# A minibinder against a Natronococcus DUF7344 domain-containing protein

Target sequence: MAPNHDVSDAVDGLHDVCSHRTRRRLLRVLRTRSETTLEDVAAELAEGGDDTQARERARIEVALYHCHLPKMADRDVIEYDSESGRIRTTEATRVAWRLLQAREEAIRSNRDDDR

Starting binder sequence: MSEIARAGEEALRRYLSEEEFRELVREARNNGEGAAKRIMRLLRKAYARAKRRGANMAELHAEVLAYMELLFRER

A model of the two together, with the target as the first chain:
């Protein structure tokens, strides 16, 4: 593999992490704290109407456990202990936050250009 | 039902008792208060049993996720 592939793969991985709404919402939660748990994140992301909050909590928890947290951990965007449910930020989280901010700025710029 | 979700159902039936499997399905479909804790407790129990029997845990997680997503949609 060429030497530059490692950097390109890392950047592609960060874009992939930022490509899903649930992972973007988790990244925003992590801006306010460097450590949390799967259960606390699921409860926070399930915010909504009373009935929808209860229904969404289980779905979100299962998705975080099986898909989102492992994917983010594989890219070193978080540290994740699946036994305890602990989630911690890493240096790569900072890069992911910058990508998220750039995405939001690009979306606002496109809206300003639309009539 | 996809082949992956079908494999997830089969795996859960293998590693949970009939009563435990029925409880899991009921909790996933009803999604009432406390369902998340009960669902995760049952899944972790299945995973502990599967791990002791040497199952491929990455494959199992993917298969079970596919099945659980189907259950959450069917309510």

The target was a DUF7344 domain-containing protein from Natronococcus, possibly a single domain of it. The site lay mainly along a target helix, from A54 and R55 past A58 and V62 to Y65 and H66, and took in a nearby loop around S82. It offered small nonpolar side chains and aromatic rings, bordered by charged residues.

The 75-residue starting binder met this surface chiefly with helices 3 and 4. Helix 3 presented A36, M40, R44 and Y47, and helix 4 presented H61, L65, M68 and F72. In the loop before helix 3, binder N31 rested against target R55.

Every statement about binding here comes from a computed assessment of a modelled structure, not from measurement. Each design made one substitution in the binder and was compared with the running best, initially the starting sequence.

## Helix 4 along the target helix

H61→N lowered predicted affinity sharply. Binder H61, on helix 4, had lain against target Y65 and H66, and with asparagine in its place the binder could not be positioned reliably. Asparagine can form hydrogen bonds but is shorter and has no ring, so it probably could not reproduce the fit of histidine against the target's aromatic side chains.

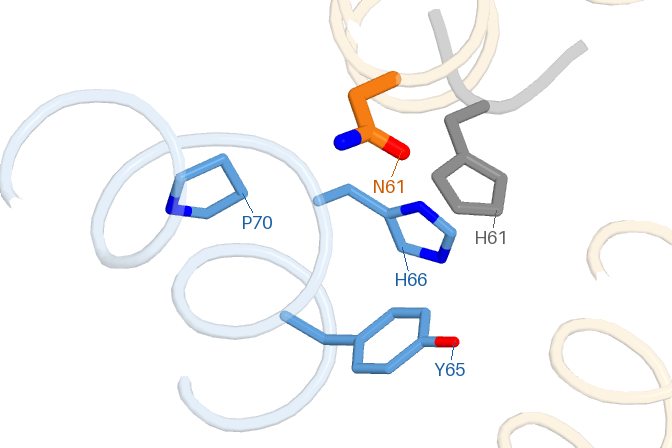
H61→N is shown with the old side chain in gray, the new one in orange, and target Y65, H66 and P70 in blue. In every panel, a dashed line is a polar contact in that particular model; the text goes by what most predictions agree on, which may be fewer bonds.

With M68→Y, predicted affinity was also much lower, and the starting sequence remained the running best. The methionine, further along helix 4, had covered target V62, while the tyrosine design gave no dependable model of the complex. A flexible methionine can bend around a branched valine, and a rigid ring with a polar tip may have been too bulky for the same space.

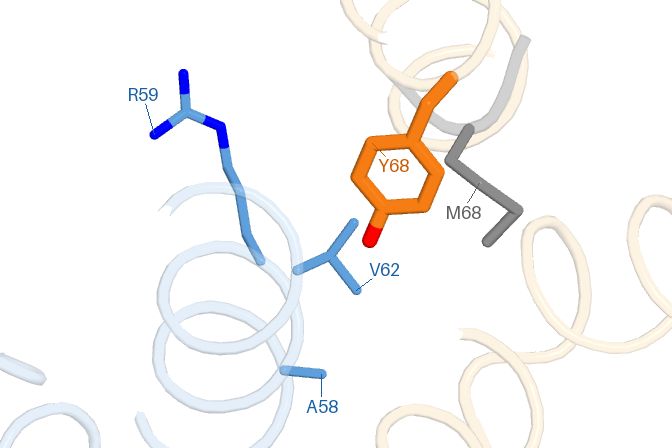
M68→Y is shown beside target A58, R59 and V62.

## Helix 3 around target Y65

A48→R raised predicted affinity, and this design became the running best. Neither the alanine nor the arginine at this helix 3 position held a consistent contact with the target, so the contacts did not explain the gain. A longer-range electrostatic effect or a change in the binder's own helix was possible, but neither was established.

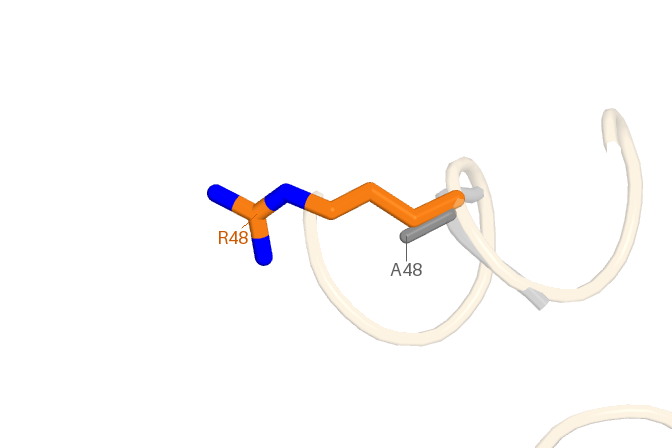
A48→R is shown on the binder, with no target residue close enough to be drawn.

Predicted affinity fell far below the running best with R44→V. In the design carrying R48, binder R44 only grazed target L38, Y65 and S82, yet replacing it left the binding mode uncertain. Such light contacts hardly accounted for so large a loss. Valine lacks the reach and charge of arginine, and its branching near the backbone suits a helix less well, any of which could have mattered.

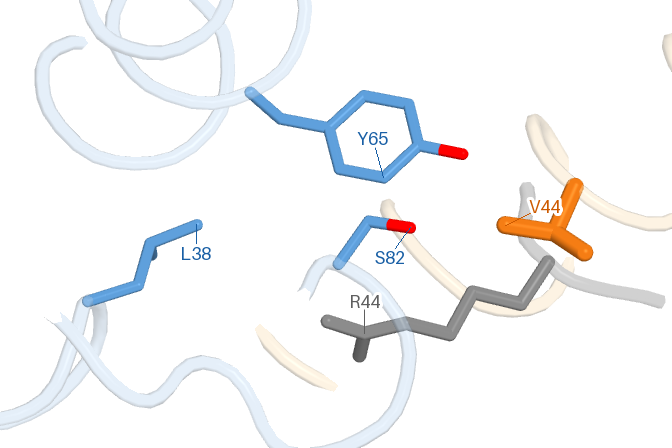
R44→V is shown with target L38, Y65 and S82.

The M40→V design likewise had much lower predicted affinity and was set aside. Binder M40 had reached from helix 3 into the middle of the site, among target E61, V62 and Y65. With valine, no convincing bound arrangement emerged. Both residues are hydrophobic, which suggested that the position also needed the length and flexibility of methionine to fill the space between the helices.

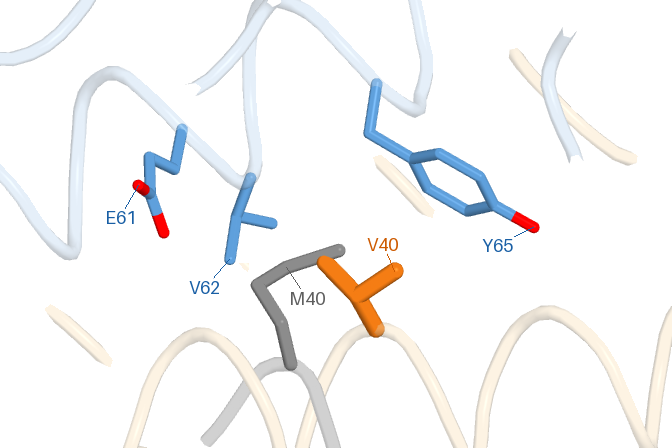
M40→V is shown against target E61, V62 and Y65.

## The binder loop and the first turns of helix 3

G32→W brought a large drop in predicted affinity. The glycine, in the loop before helix 3, had made only glancing contact with target A54, and the tryptophan design had no well-defined position on the target. There may have been no room for so large a ring, or the loop may have relied on backbone angles that glycine adopts easily.

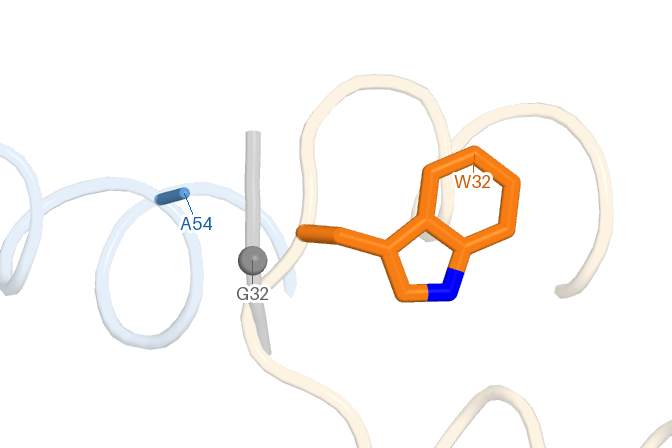
G32→W is shown next to target A54.

For A36→S, predicted affinity was lower, so alanine stayed. Binder A36 had nestled against target R57 and A58. Serine kept the A58 contact, lost the one with R57 and formed a hydrogen bond to target E61, while binder R75 came to rest against target R55. The new interactions did not compensate, perhaps because a hydroxyl in a snug interface must give up its bonds to water.

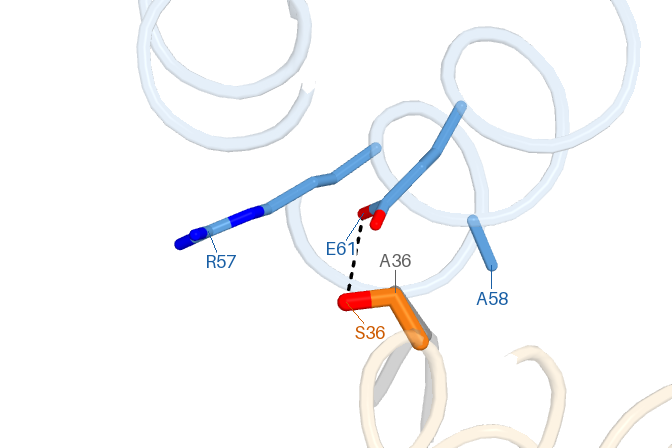
A36→S is shown with target R57, A58 and E61.

N31→R left predicted affinity essentially unchanged and was not carried forward. Where the loop asparagine had leaned on target R55, arginine lay against both R55 and A58 and hydrogen-bonded to the R55 backbone. The backbone of binder N30 also gained a hydrogen bond to that residue. However, the substitution put a positive charge close to the target arginine, and repulsion may have cancelled the benefit of the added contacts.

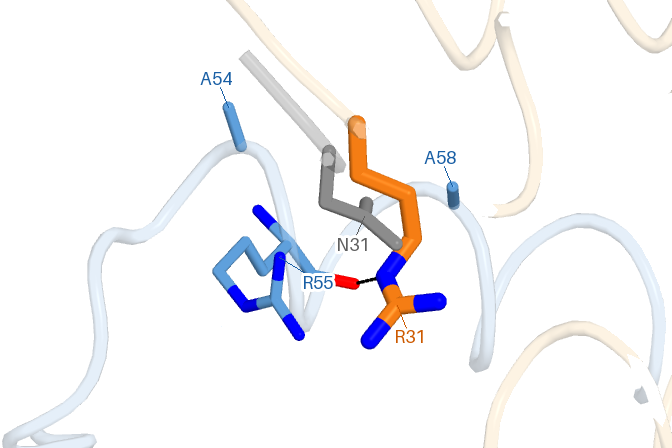
N31→R is shown near target A54, R55 and A58.

At the same position, N31→Y gave far lower predicted affinity. The complex could no longer be modelled with confidence, so nothing could be said about what replaced the contact with target R55. Since the long arginine had been tolerated, size alone was an unlikely cause. A broad, rigid ring was probably harder to fit between the loop and the target helix.

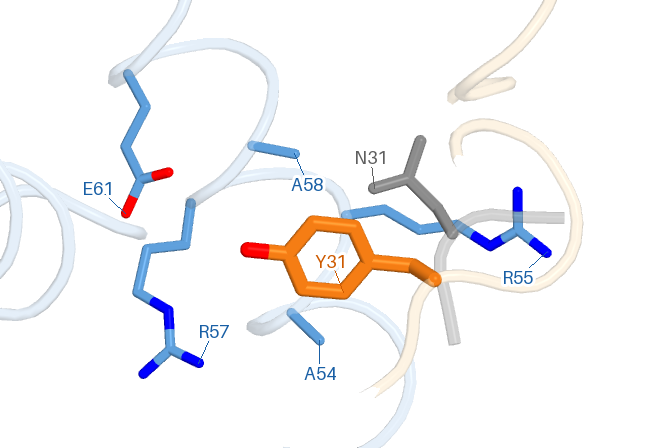
N31→Y is shown among target A54, R55, R57, A58 and E61.

Predicted affinity was higher with N31→P, which joined R48 in the running best. Proline preserved the contact with target R55 and added one with target A54, and the backbone of binder R29, on helix 2, formed a hydrogen bond to R55. Proline is compact and restricts its own backbone, so it may have held the loop in a shape that suited this end of the site.

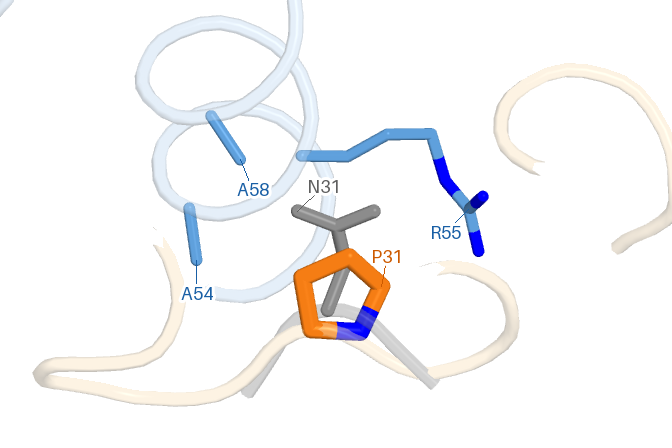
N31→P is shown alongside target A54, R55 and A58.

K37→R made no appreciable difference to predicted affinity, and lysine was retained. Binder K37, on helix 3, had only brushed target E39, whereas arginine formed a salt bridge with it. Charge pairs at the edge of an interface often yield little because both partners are already well solvated, which could have been the case here.

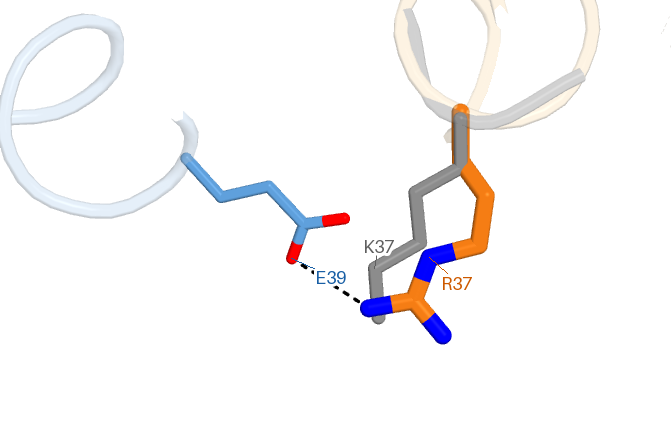
K37→R is shown with target E39.

M40→E reduced predicted affinity greatly. The binder shifted to a different placement, in which the glutamate hydrogen-bonded to target Y65 and lay against target H66, replacing the methionine's packing with target E61, V62 and Y65. In the original placement, a carboxylate would presumably have been partly buried beside nonpolar V62 and negatively charged E61. Together with the valine result, this pointed to a need for both reach and nonpolar character at binder position 40.

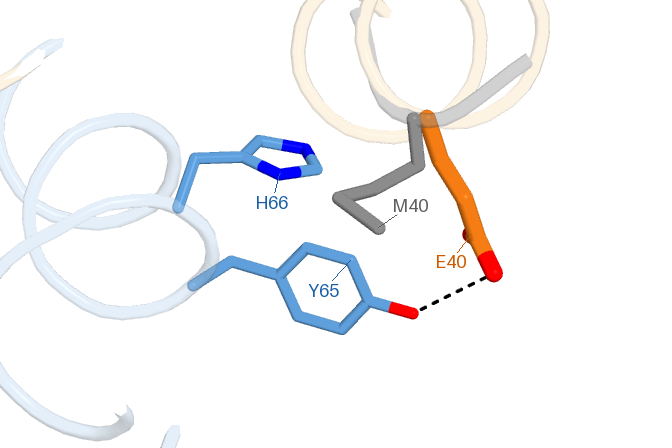
M40→E is shown with target Y65 and H66, with the old binder laid onto the new pose.

Back in the loop, P31→F put predicted affinity far below that of the running best. Proline had fitted against target A54 and R55, while the phenylalanine design yielded no trustworthy complex. Both aromatic residues tried at binder position 31 had now fared badly, which implicated the ring more than the hydroxyl of tyrosine. Losing the backbone constraint of proline may have added to the cost.

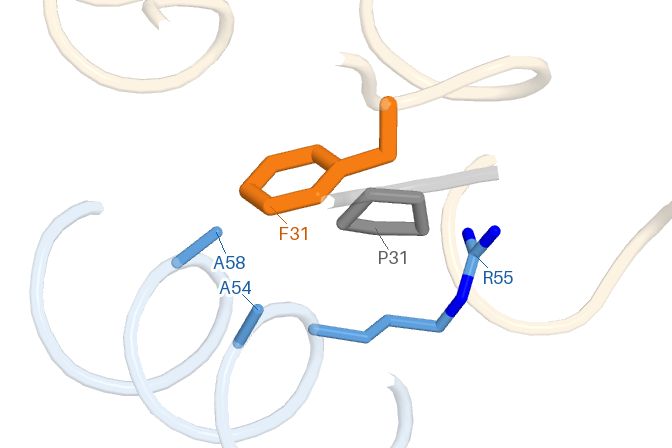
P31→F is shown beside target A54, R55 and A58.

## The face of helix 3 and the binder's C terminus

Y47→V gave higher predicted affinity and was carried forward with P31 and R48. Binder Y47 had lain against target Y65 and H66 and hydrogen-bonded to H66, and valine kept only the Y65 contact. Elsewhere, binder L43 settled against target V62, binder R48 formed a salt bridge with target E83, and binder H61 gained a hydrogen bond to target H66. The smaller side chain plausibly let its neighbours seat more closely, outweighing the interactions that the tyrosine itself had made.

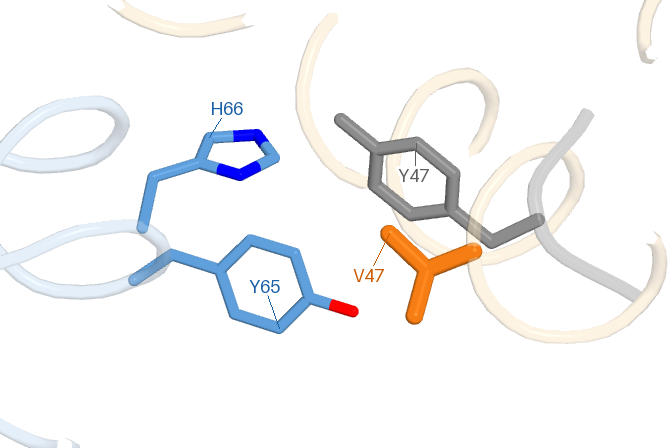
Y47→V is shown against target Y65 and H66.

With A36→L, predicted affinity went down, and alanine was again retained. Leucine kept the contacts with target R57 and A58 and extended to target E61, and binder E69 gained a salt bridge with target R59. However, binder P31 lost its contact with target A54, suggesting that the added bulk had nudged the loop away. Alanine thus ranked above both a more polar and a larger replacement.

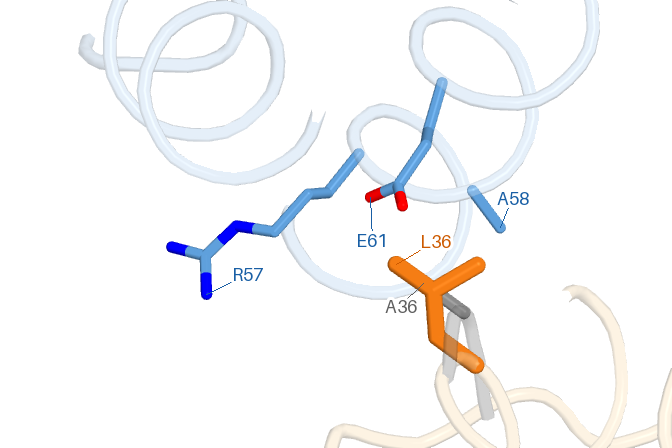
A36→L is shown near target R57, A58 and E61.

The L43→N design matched the running best in predicted affinity, near enough that leucine stayed. On helix 3, the leucine's packing against target V62 gave way to a hydrogen bond from asparagine to target H66, and binder R44 gained a salt bridge with target E39. The polar interactions may have made up for the lost nonpolar contact, so this position appeared to accept either chemistry.

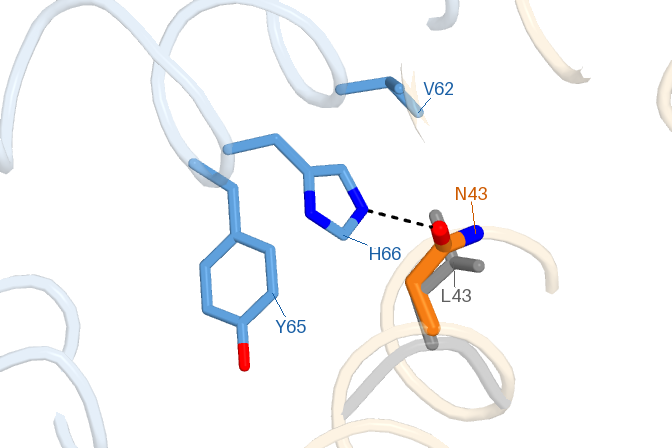
L43→N is shown with target V62, Y65 and H66.

Predicted affinity held about level with R48→H, which was not adopted. Histidine lost the arginine's salt bridge to target E83 and made no lasting target contact of its own. The bridge therefore seemed to contribute little, consistent with arginine having improved on alanine before any bridge appeared. The contacts still left that earlier gain unexplained.

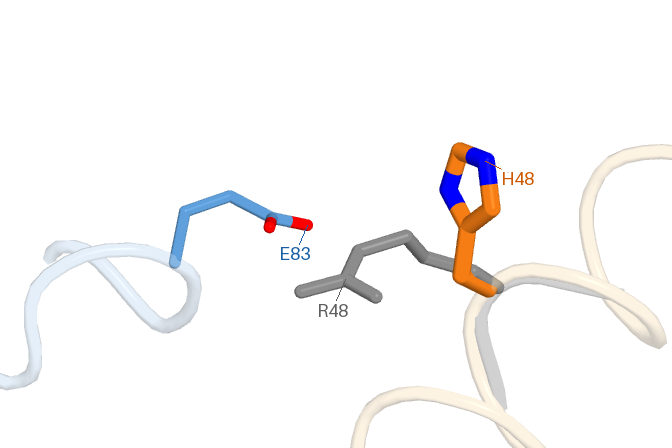
R48→H is shown with target E83.

R75→F also left predicted affinity about where it was, and the running best stood. The binder's C-terminal residue only skimmed target R55, whether it was arginine or phenylalanine. Binder E69 gained a salt bridge with target R59, without an evident net benefit. The end of the chain was probably too loosely engaged for its side chain to matter much.

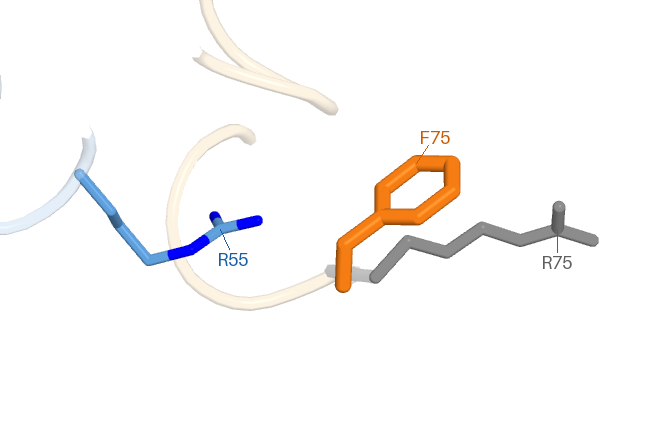
R75→F is shown next to target R55.

## The interface as a whole

The best design overall was N31→P/Y47→V/A48→R. Its predicted affinity was much higher than that of the starting binder, and its interface was modelled with confidence.

Final binder sequence: MSEIARAGEEALRRYLSEEEFRELVREARNPGEGAAKRIMRLLRKAVRRAKRRGANMAELHAEVLAYMELLFRER

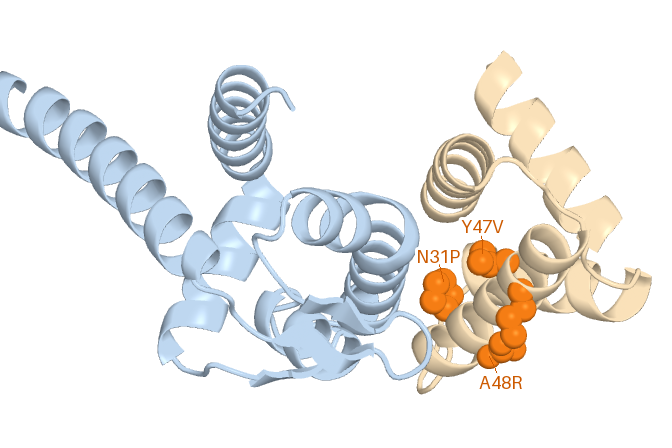
The final complex is shown with the target in pale blue, the binder in pale orange, and the side chains that differ from the start as orange spheres.

The predictions favored a closely fitted core over target V62, Y65 and H66. It was carried by long, flexible, nonpolar methionines at binder positions 40 and 68, by histidine at 61 hydrogen-bonding to target H66, and by arginine at 44, which in the final model lay against target Y65 and bonded to the backbone of target S82. Every replacement tried at these positions lowered predicted affinity greatly. Binder V64, L65 and F72 extended the contact along the target helix, but were not varied.

Around that core, the predictions favored compact side chains on the binder: proline at 31, glycine at 32, alanine at 36 and valine at 47. Arginine was preferred to alanine at 48, with histidine about as good, while positions 37, 43 and 75 each tolerated the one alternative tried.

The choices to avoid, by these predictions, were aromatic rings at binder positions 31, 32 and 68, a short branched or acidic residue at 40, valine at 44, asparagine at 61, and extra bulk or polarity at 36. Added salt bridges and hydrogen bonds did not reliably raise predicted affinity, and this target appeared to reward side chains sized to let the binder's helices and loop lie close against it.